Student: How does a nanobody grip a surface where small alanines and greasy leucines lie among charged side chains, so that covering the nonpolar parts risks burying a charge? The target is a bacterial ABM domain-containing protein.

Target sequence: MITVLASITVKDGSMEEFLRIFKENVSAVLAEEGCIEYYPAIDTRTDLPPQIYQENTVTIIEKWQSLAALKAHLATAHMLAYKEATASMLETLSLKILENA

Starting nanobody: QVQLQESGGGLVQPGGSLRLSCAASGFTFGDGVQYWVRQAPEKGLEWVSTIWYDGGSTYYKDSVKGRFTVSRDNAKNTLYLQMNSLKPEDAAQYYCAAEDFFGLPFLIYRGQGTQVTVSS

The two are predicted to dock like this:
């Protein structure tokens, strides 16, 4: 079992359009073999001093049964379509691929 | 400058074979993921195949599985699609596409395509 945190920073003004396109793809991803969790999250402002808050940033919260399932997911037609539809909106992308400690 | 150039299309009879090539310049295929996609007249873009940066992880649309093989020659920086047992429904403009894992923002490049025609 692996956990993925995908941090995506979008261009100023693109957040609502990005999330709309992303959410249209979520049901197809959840139907993939080996997908356990897949949803977008945004930062919420708190008064907790250690908090890091990032504007224009979506964190994709994912769990996959295996690395093979994650690789198959990234090769799907609906992921290619999503990437093409959102490419002009992105500023940065990073991935953390994690296992239980 | 990033460029992708497809070649190898042509006219073939049903049951025939073609090998498509996609040559890259301005970046290295081994740093990302490549795709073959196709578009028939008055139809949308249809995904055909994907190959990972390691050259060994390959994926195919169900209707071409067992007939098409995607591969890559890193020394030539060239992506290939071997198409066997071609059917009339495979006729389309074929494009390669590439993601550059190190390009920012996240970028997908696509060539101008090569035409595959299947007729008796």

Tutor: We can compare substitutions in the nanobody, judging each variant against the working design, the best one so far. Every structure and binding effect here is a computer prediction, not a measurement.

Student: In CDR2, Y59 rests against target A72 and A75. What does Y59L do?

Tutor: It is disfavored by the calculation, and no reliable binding arrangement emerges. A flat ring may cover those small alanines better than a branched chain.

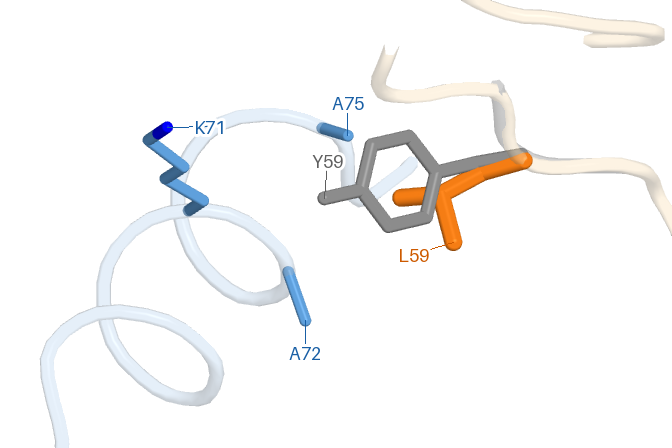
Y59L overlaid on the earlier pose near target K71, A72 and A75, with the old side chain gray, the new orange and target residues blue. Dashes in these pictures mark polar contacts in a single prediction; the text goes by what most predictions agree on, which may be fewer bonds.

Student: D54, also in CDR2, has no consistent target contact. What about D54R?

Tutor: A predicted loss, with the nanobody's placement uncertain. Target K71 is nearby, so arginine may introduce charge repulsion.

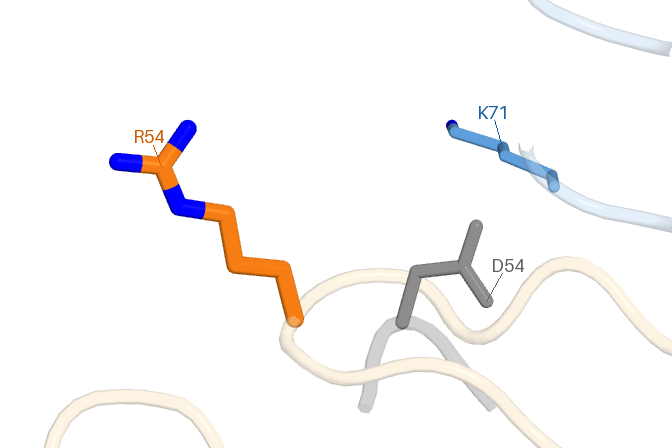
D54R beside target K71.

Student: W52 in that loop lies against target K71 and L74. How does W52Y fare?

Tutor: It is predicted to be harmful. There is no dependable structure to inspect, but tyrosine may cover less of the leucine and the lysine's hydrocarbon stem.

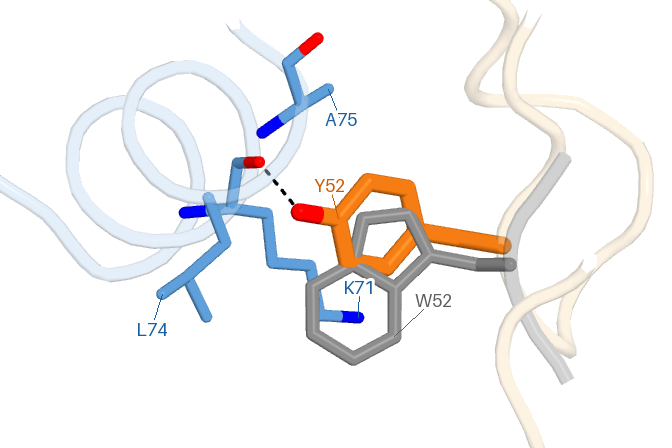
W52Y with target K71, L74 and A75.

Student: In CDR3, F106 contacts target K83, L90 and L93. And F106W?

Tutor: It is predicted to be harmless but no better, so F106 stays. Tryptophan keeps those partners, adds target Y82 and A87, and hydrogen-bonds to target T86. The site apparently has room, but extra contacts need not bring an advantage.

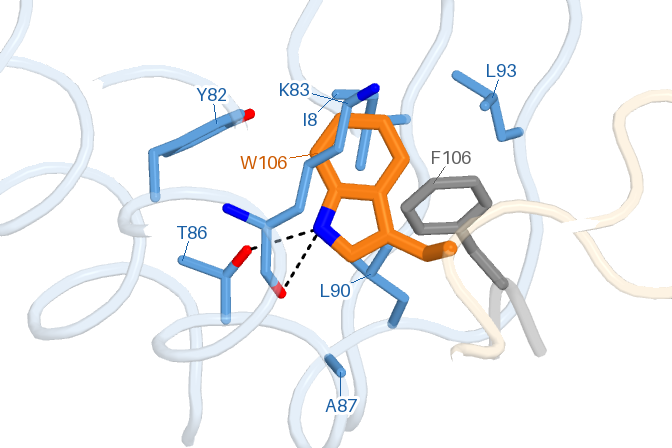
F106W among target Y82, K83, T86, A87, L90 and L93.

Student: Y53 in CDR2 lacks a regular partner on the target. What happens with Y53A?

Tutor: A predicted gain, and A53 enters the working design. Alanine has no regular partner either, but binder P105 now reaches target T92 and L93, and binder F106 reaches target Y82. Removing the ring may let the nanobody settle differently.

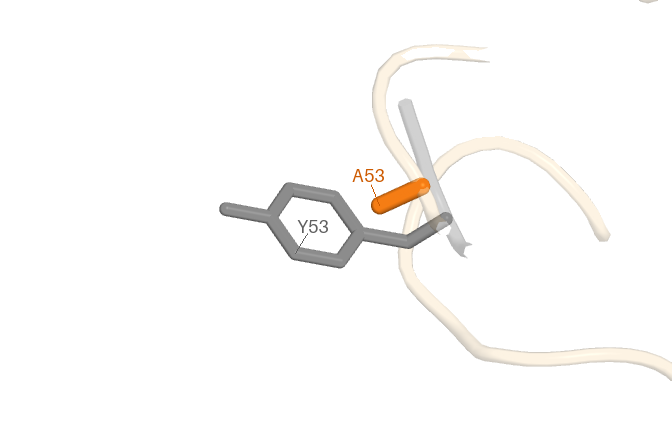
Y53A, with no target residue close enough to draw.

Student: Back at W52, against target K71 and L74, what about W52F?

Tutor: The calculation disfavors it and leaves the binding geometry unresolved. As with tyrosine, a single ring seems a poor replacement for the broad indole.

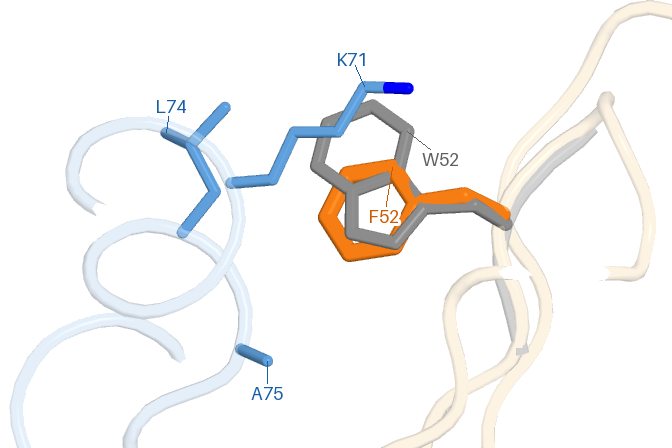
W52F with target K71, L74 and A75.

Student: S57 in CDR2 hydrogen-bonds to target K71. What does S57D change?

Tutor: The prediction is essentially unchanged, and serine stays. Aspartate forms a salt bridge with that lysine, but the cost of stripping water from the charges may offset the attraction.

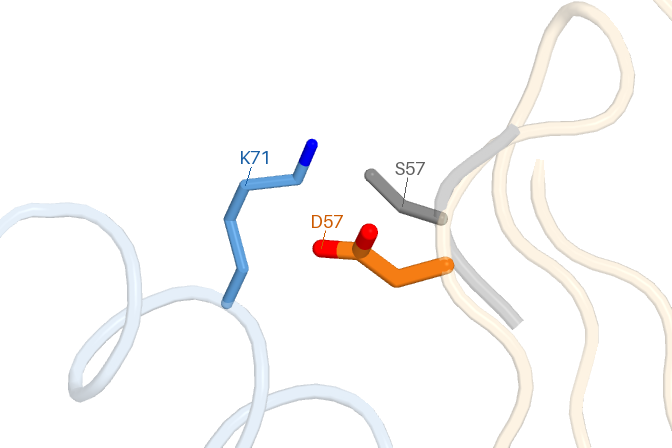
S57D beside target K71.

Student: F106 now sits among target Y82, K83, A87, L90 and L93. How about F106Y?

Tutor: That brings a predicted loss, without a trustworthy model of the complex. A hydroxyl at the ring's tip may be poorly accommodated in these largely nonpolar surroundings.

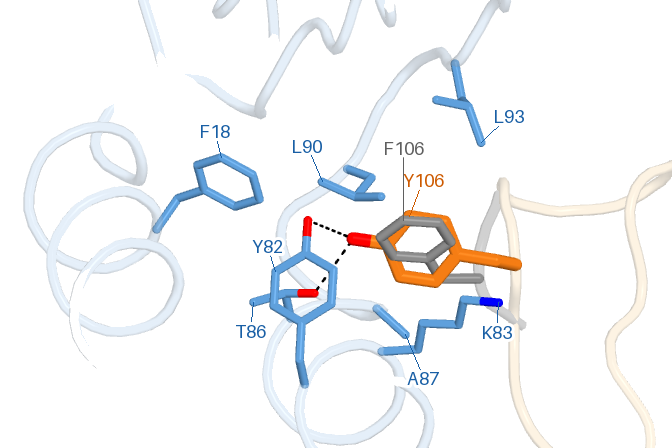
F106Y among target F18, Y82, K83, A87, L90 and L93.

Student: Its neighbor P105 touches target L90, T92 and L93. What follows from P105I?

Tutor: A large predicted loss. The new contacts are uncertain, but proline restricts the backbone and may hold CDR3 in a shape that fits the target's loop and strand.

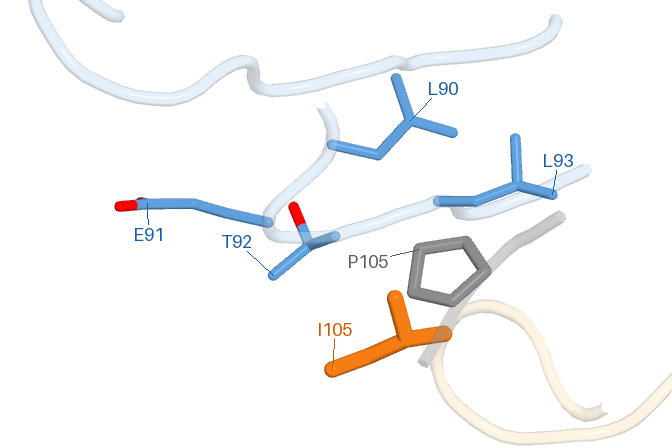
P105I with target L90, E91, T92 and L93.

Student: L104 in CDR3 makes no lasting target contact. And L104H?

Tutor: It is favored by the calculation and joins A53 in the working design. Histidine hydrogen-bonds to the backbone of target A87 and L90. Binder F106 loses contact with target L93, and binder I108 with target K83, but the new bonds plausibly outweigh that by anchoring the loop near a helix end.

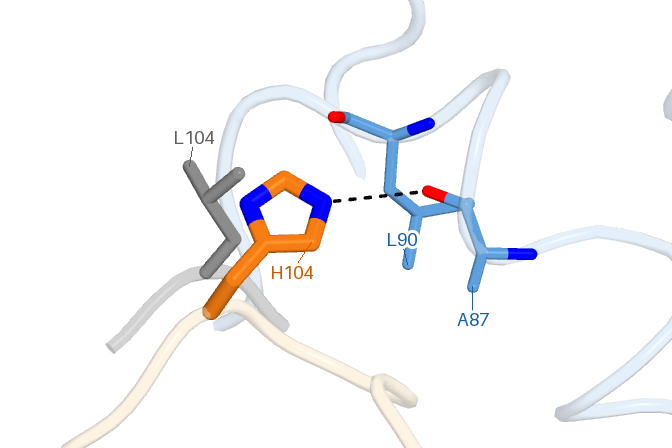
L104H with target A87 and L90.

Student: Y35 in CDR1 leans on target L80. What does Y35E do?

Tutor: It is predicted to be very harmful, and the nanobody cannot be placed reliably. Glutamate probably sacrifices the ring's packing while putting a charge beside leucine.

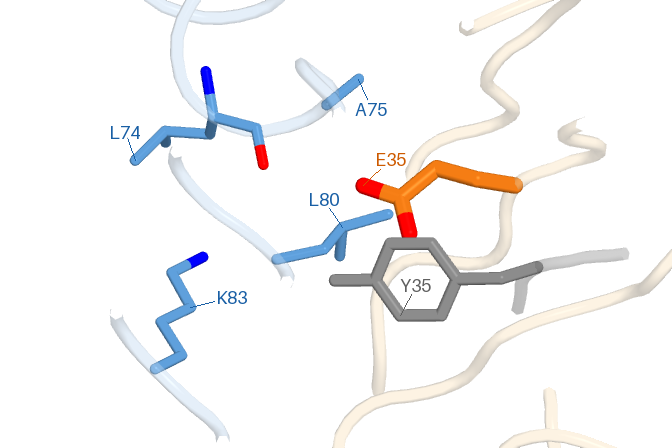
Y35E near target L74, A75, L80 and K83.

Student: W52 now hydrogen-bonds to the backbone of target K71, besides touching target K71 and L74. How does W52F fare in this setting?

Tutor: It is strongly disfavored by the calculation. Phenylalanine touches both residues but lacks the indole NH for that bond, and binder T50 loses its hydrogen bond to the backbone of target A75. Tryptophan likely supplies both breadth and a polar anchor.

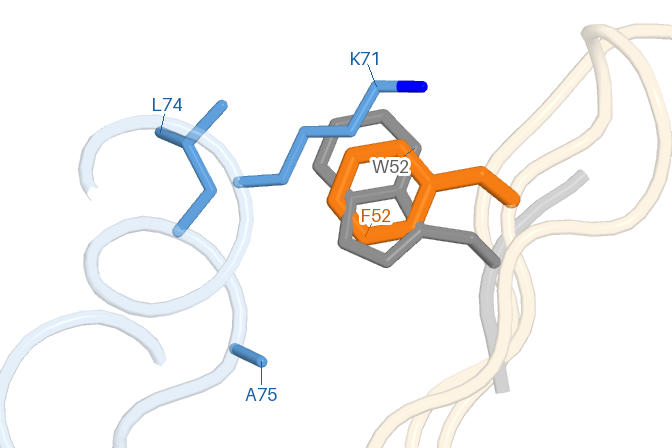
W52F beside target K71, L74 and A75.

Student: Returning to Y35, on target L80, what about Y35H?

Tutor: The predicted loss is large. Histidine only grazes target L74 and L80, and the bond from binder T50 to target A75 disappears here too. The smaller, more polar ring seems unable to fill tyrosine's place.

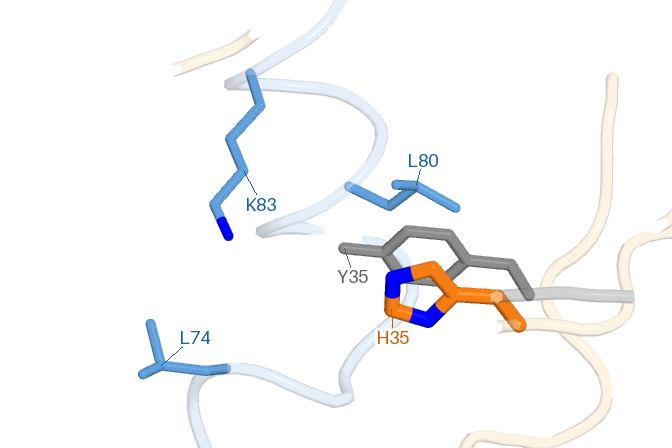
Y35H near target L74, L80 and K83.

Student: And Y59I, where tyrosine covers target A72 and A75?

Tutor: The calculation disfavors it heavily and gives no convincing bound arrangement. Together with the leucine variant, this suggests that hydrophobicity alone is insufficient on this shallow helix face.

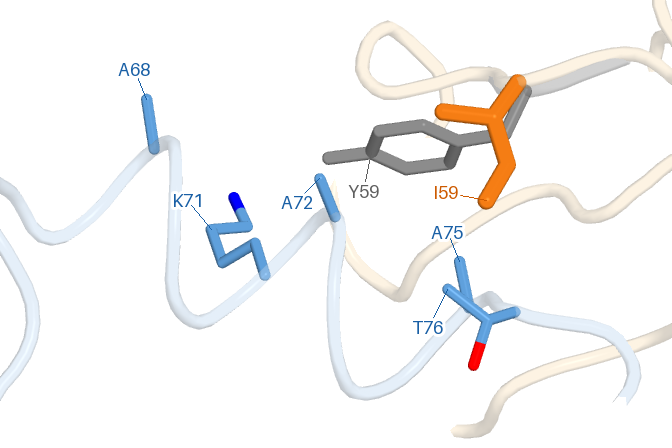
Y59I overlaid on the earlier pose near target A68, K71, A72, A75 and T76.

Student: L107 in CDR3 just brushes target A87. What does L107I give?

Tutor: A predicted loss. Isoleucine makes the same glancing contact, so the contacts do not explain the difference.

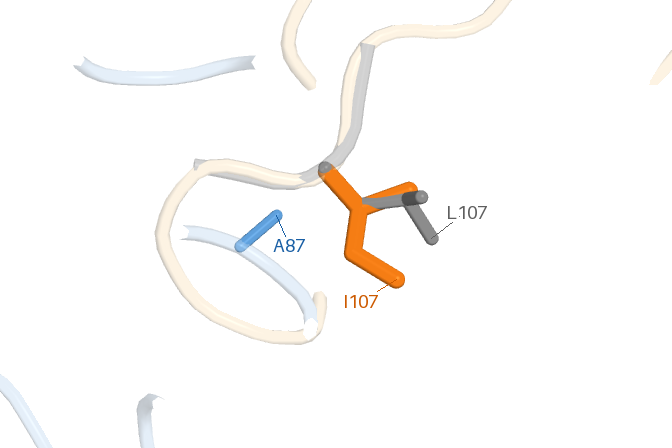
L107I beside target A87.

Student: F106 currently nestles against target Y82, K83, A87 and L90. What about F106D?

Tutor: It is predicted to be severely harmful, with no clear docking geometry. Despite the nearby lysine, a short, charged side chain probably leaves this nonpolar hollow unfilled and is costly to bury.

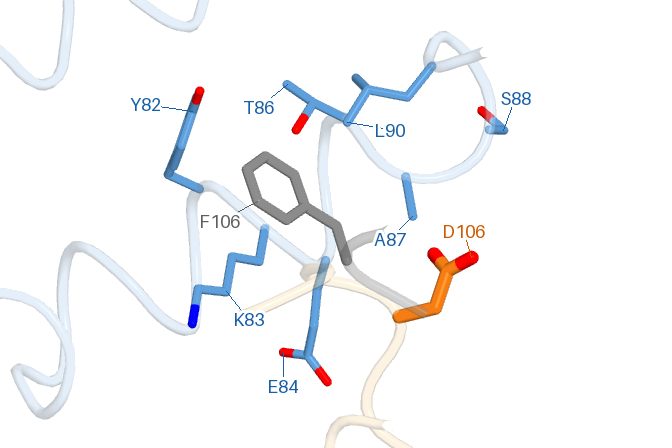
F106D overlaid on the earlier pose near target Y82, K83, A87 and L90.

Student: V33 in CDR1 has no persistent contact with the target. How does V33M do?

Tutor: It produces a large predicted gain and is carried into the working design. Methionine lies against target A75. Its longer, flexible side chain likely spans a gap that valine cannot.

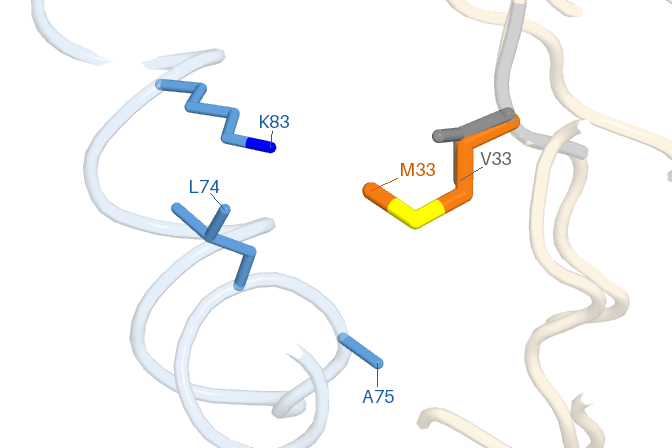
V33M near target L74, A75 and K83.

Student: D54 now forms a salt bridge with target K71. What happens with D54G?

Tutor: It is sharply disfavored by the calculation, so D54 stays. Glycine has no sustained target contact. Losing the charge pair is a likely cause, consistent with the arginine variant, and a looser loop may contribute.

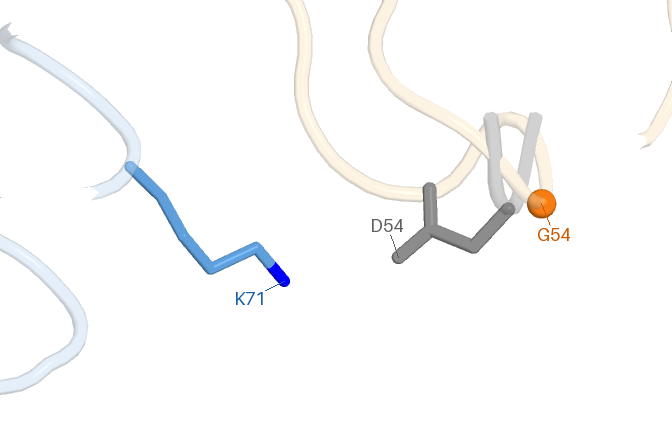
D54G beside target K71.

Student: Which design comes out best overall?

Tutor: V33M+Y53A+L104H. The calculation favors it by a wide margin over the start, and its interface is modelled with confidence.

Its sequence: QVQLQESGGGLVQPGGSLRLSCAASGFTFGDGMQYWVRQAPEKGLEWVSTIWADGGSTYYKDSVKGRFTVSRDNAKNTLYLQMNSLKPEDAAQYYCAAEDFFGHPFLIYRGQGTQVTVSS

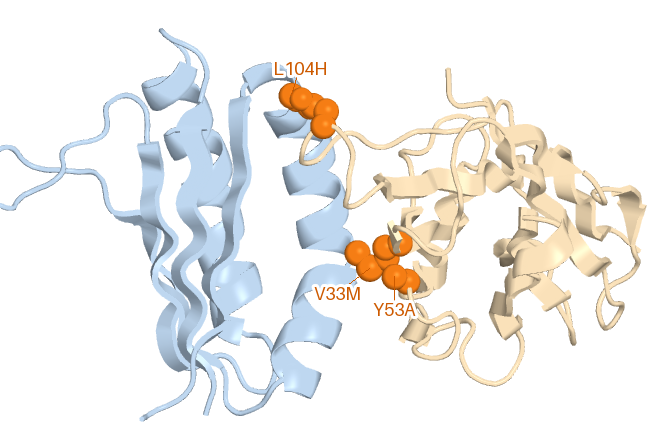
The whole final complex, with the target pale blue, the binder pale orange and side chains that differ from the start as orange spheres.

Student: So what does this target want from a binder?

Tutor: Along the target's helical surface from K71 to L80, the predictions favor broad aromatics at binder W52, Y59 and Y35, with a long nonpolar side chain at M33. They also favor an acid at binder D54 facing target K71, while serine and aspartate serve about equally at binder position 57. At binder position 53, alanine is preferred to tyrosine.

In CDR3, they favor H104 for hydrogen bonds to the target backbone, proline at 105, leucine over isoleucine at 107, and phenylalanine or tryptophan at 106 for the hollow around target Y82, A87 and L90. Binder W47, T50, E99 and I108 also make modelled contacts, including a salt bridge from E99 to target K83, though no variant tests them.

On the binder, the predictions argue against shrinking the aromatics or trading them for branched chains, placing acids at 35 or 106, adding a hydroxyl to F106, swapping P105 for isoleucine, and removing or reversing the charge at 54.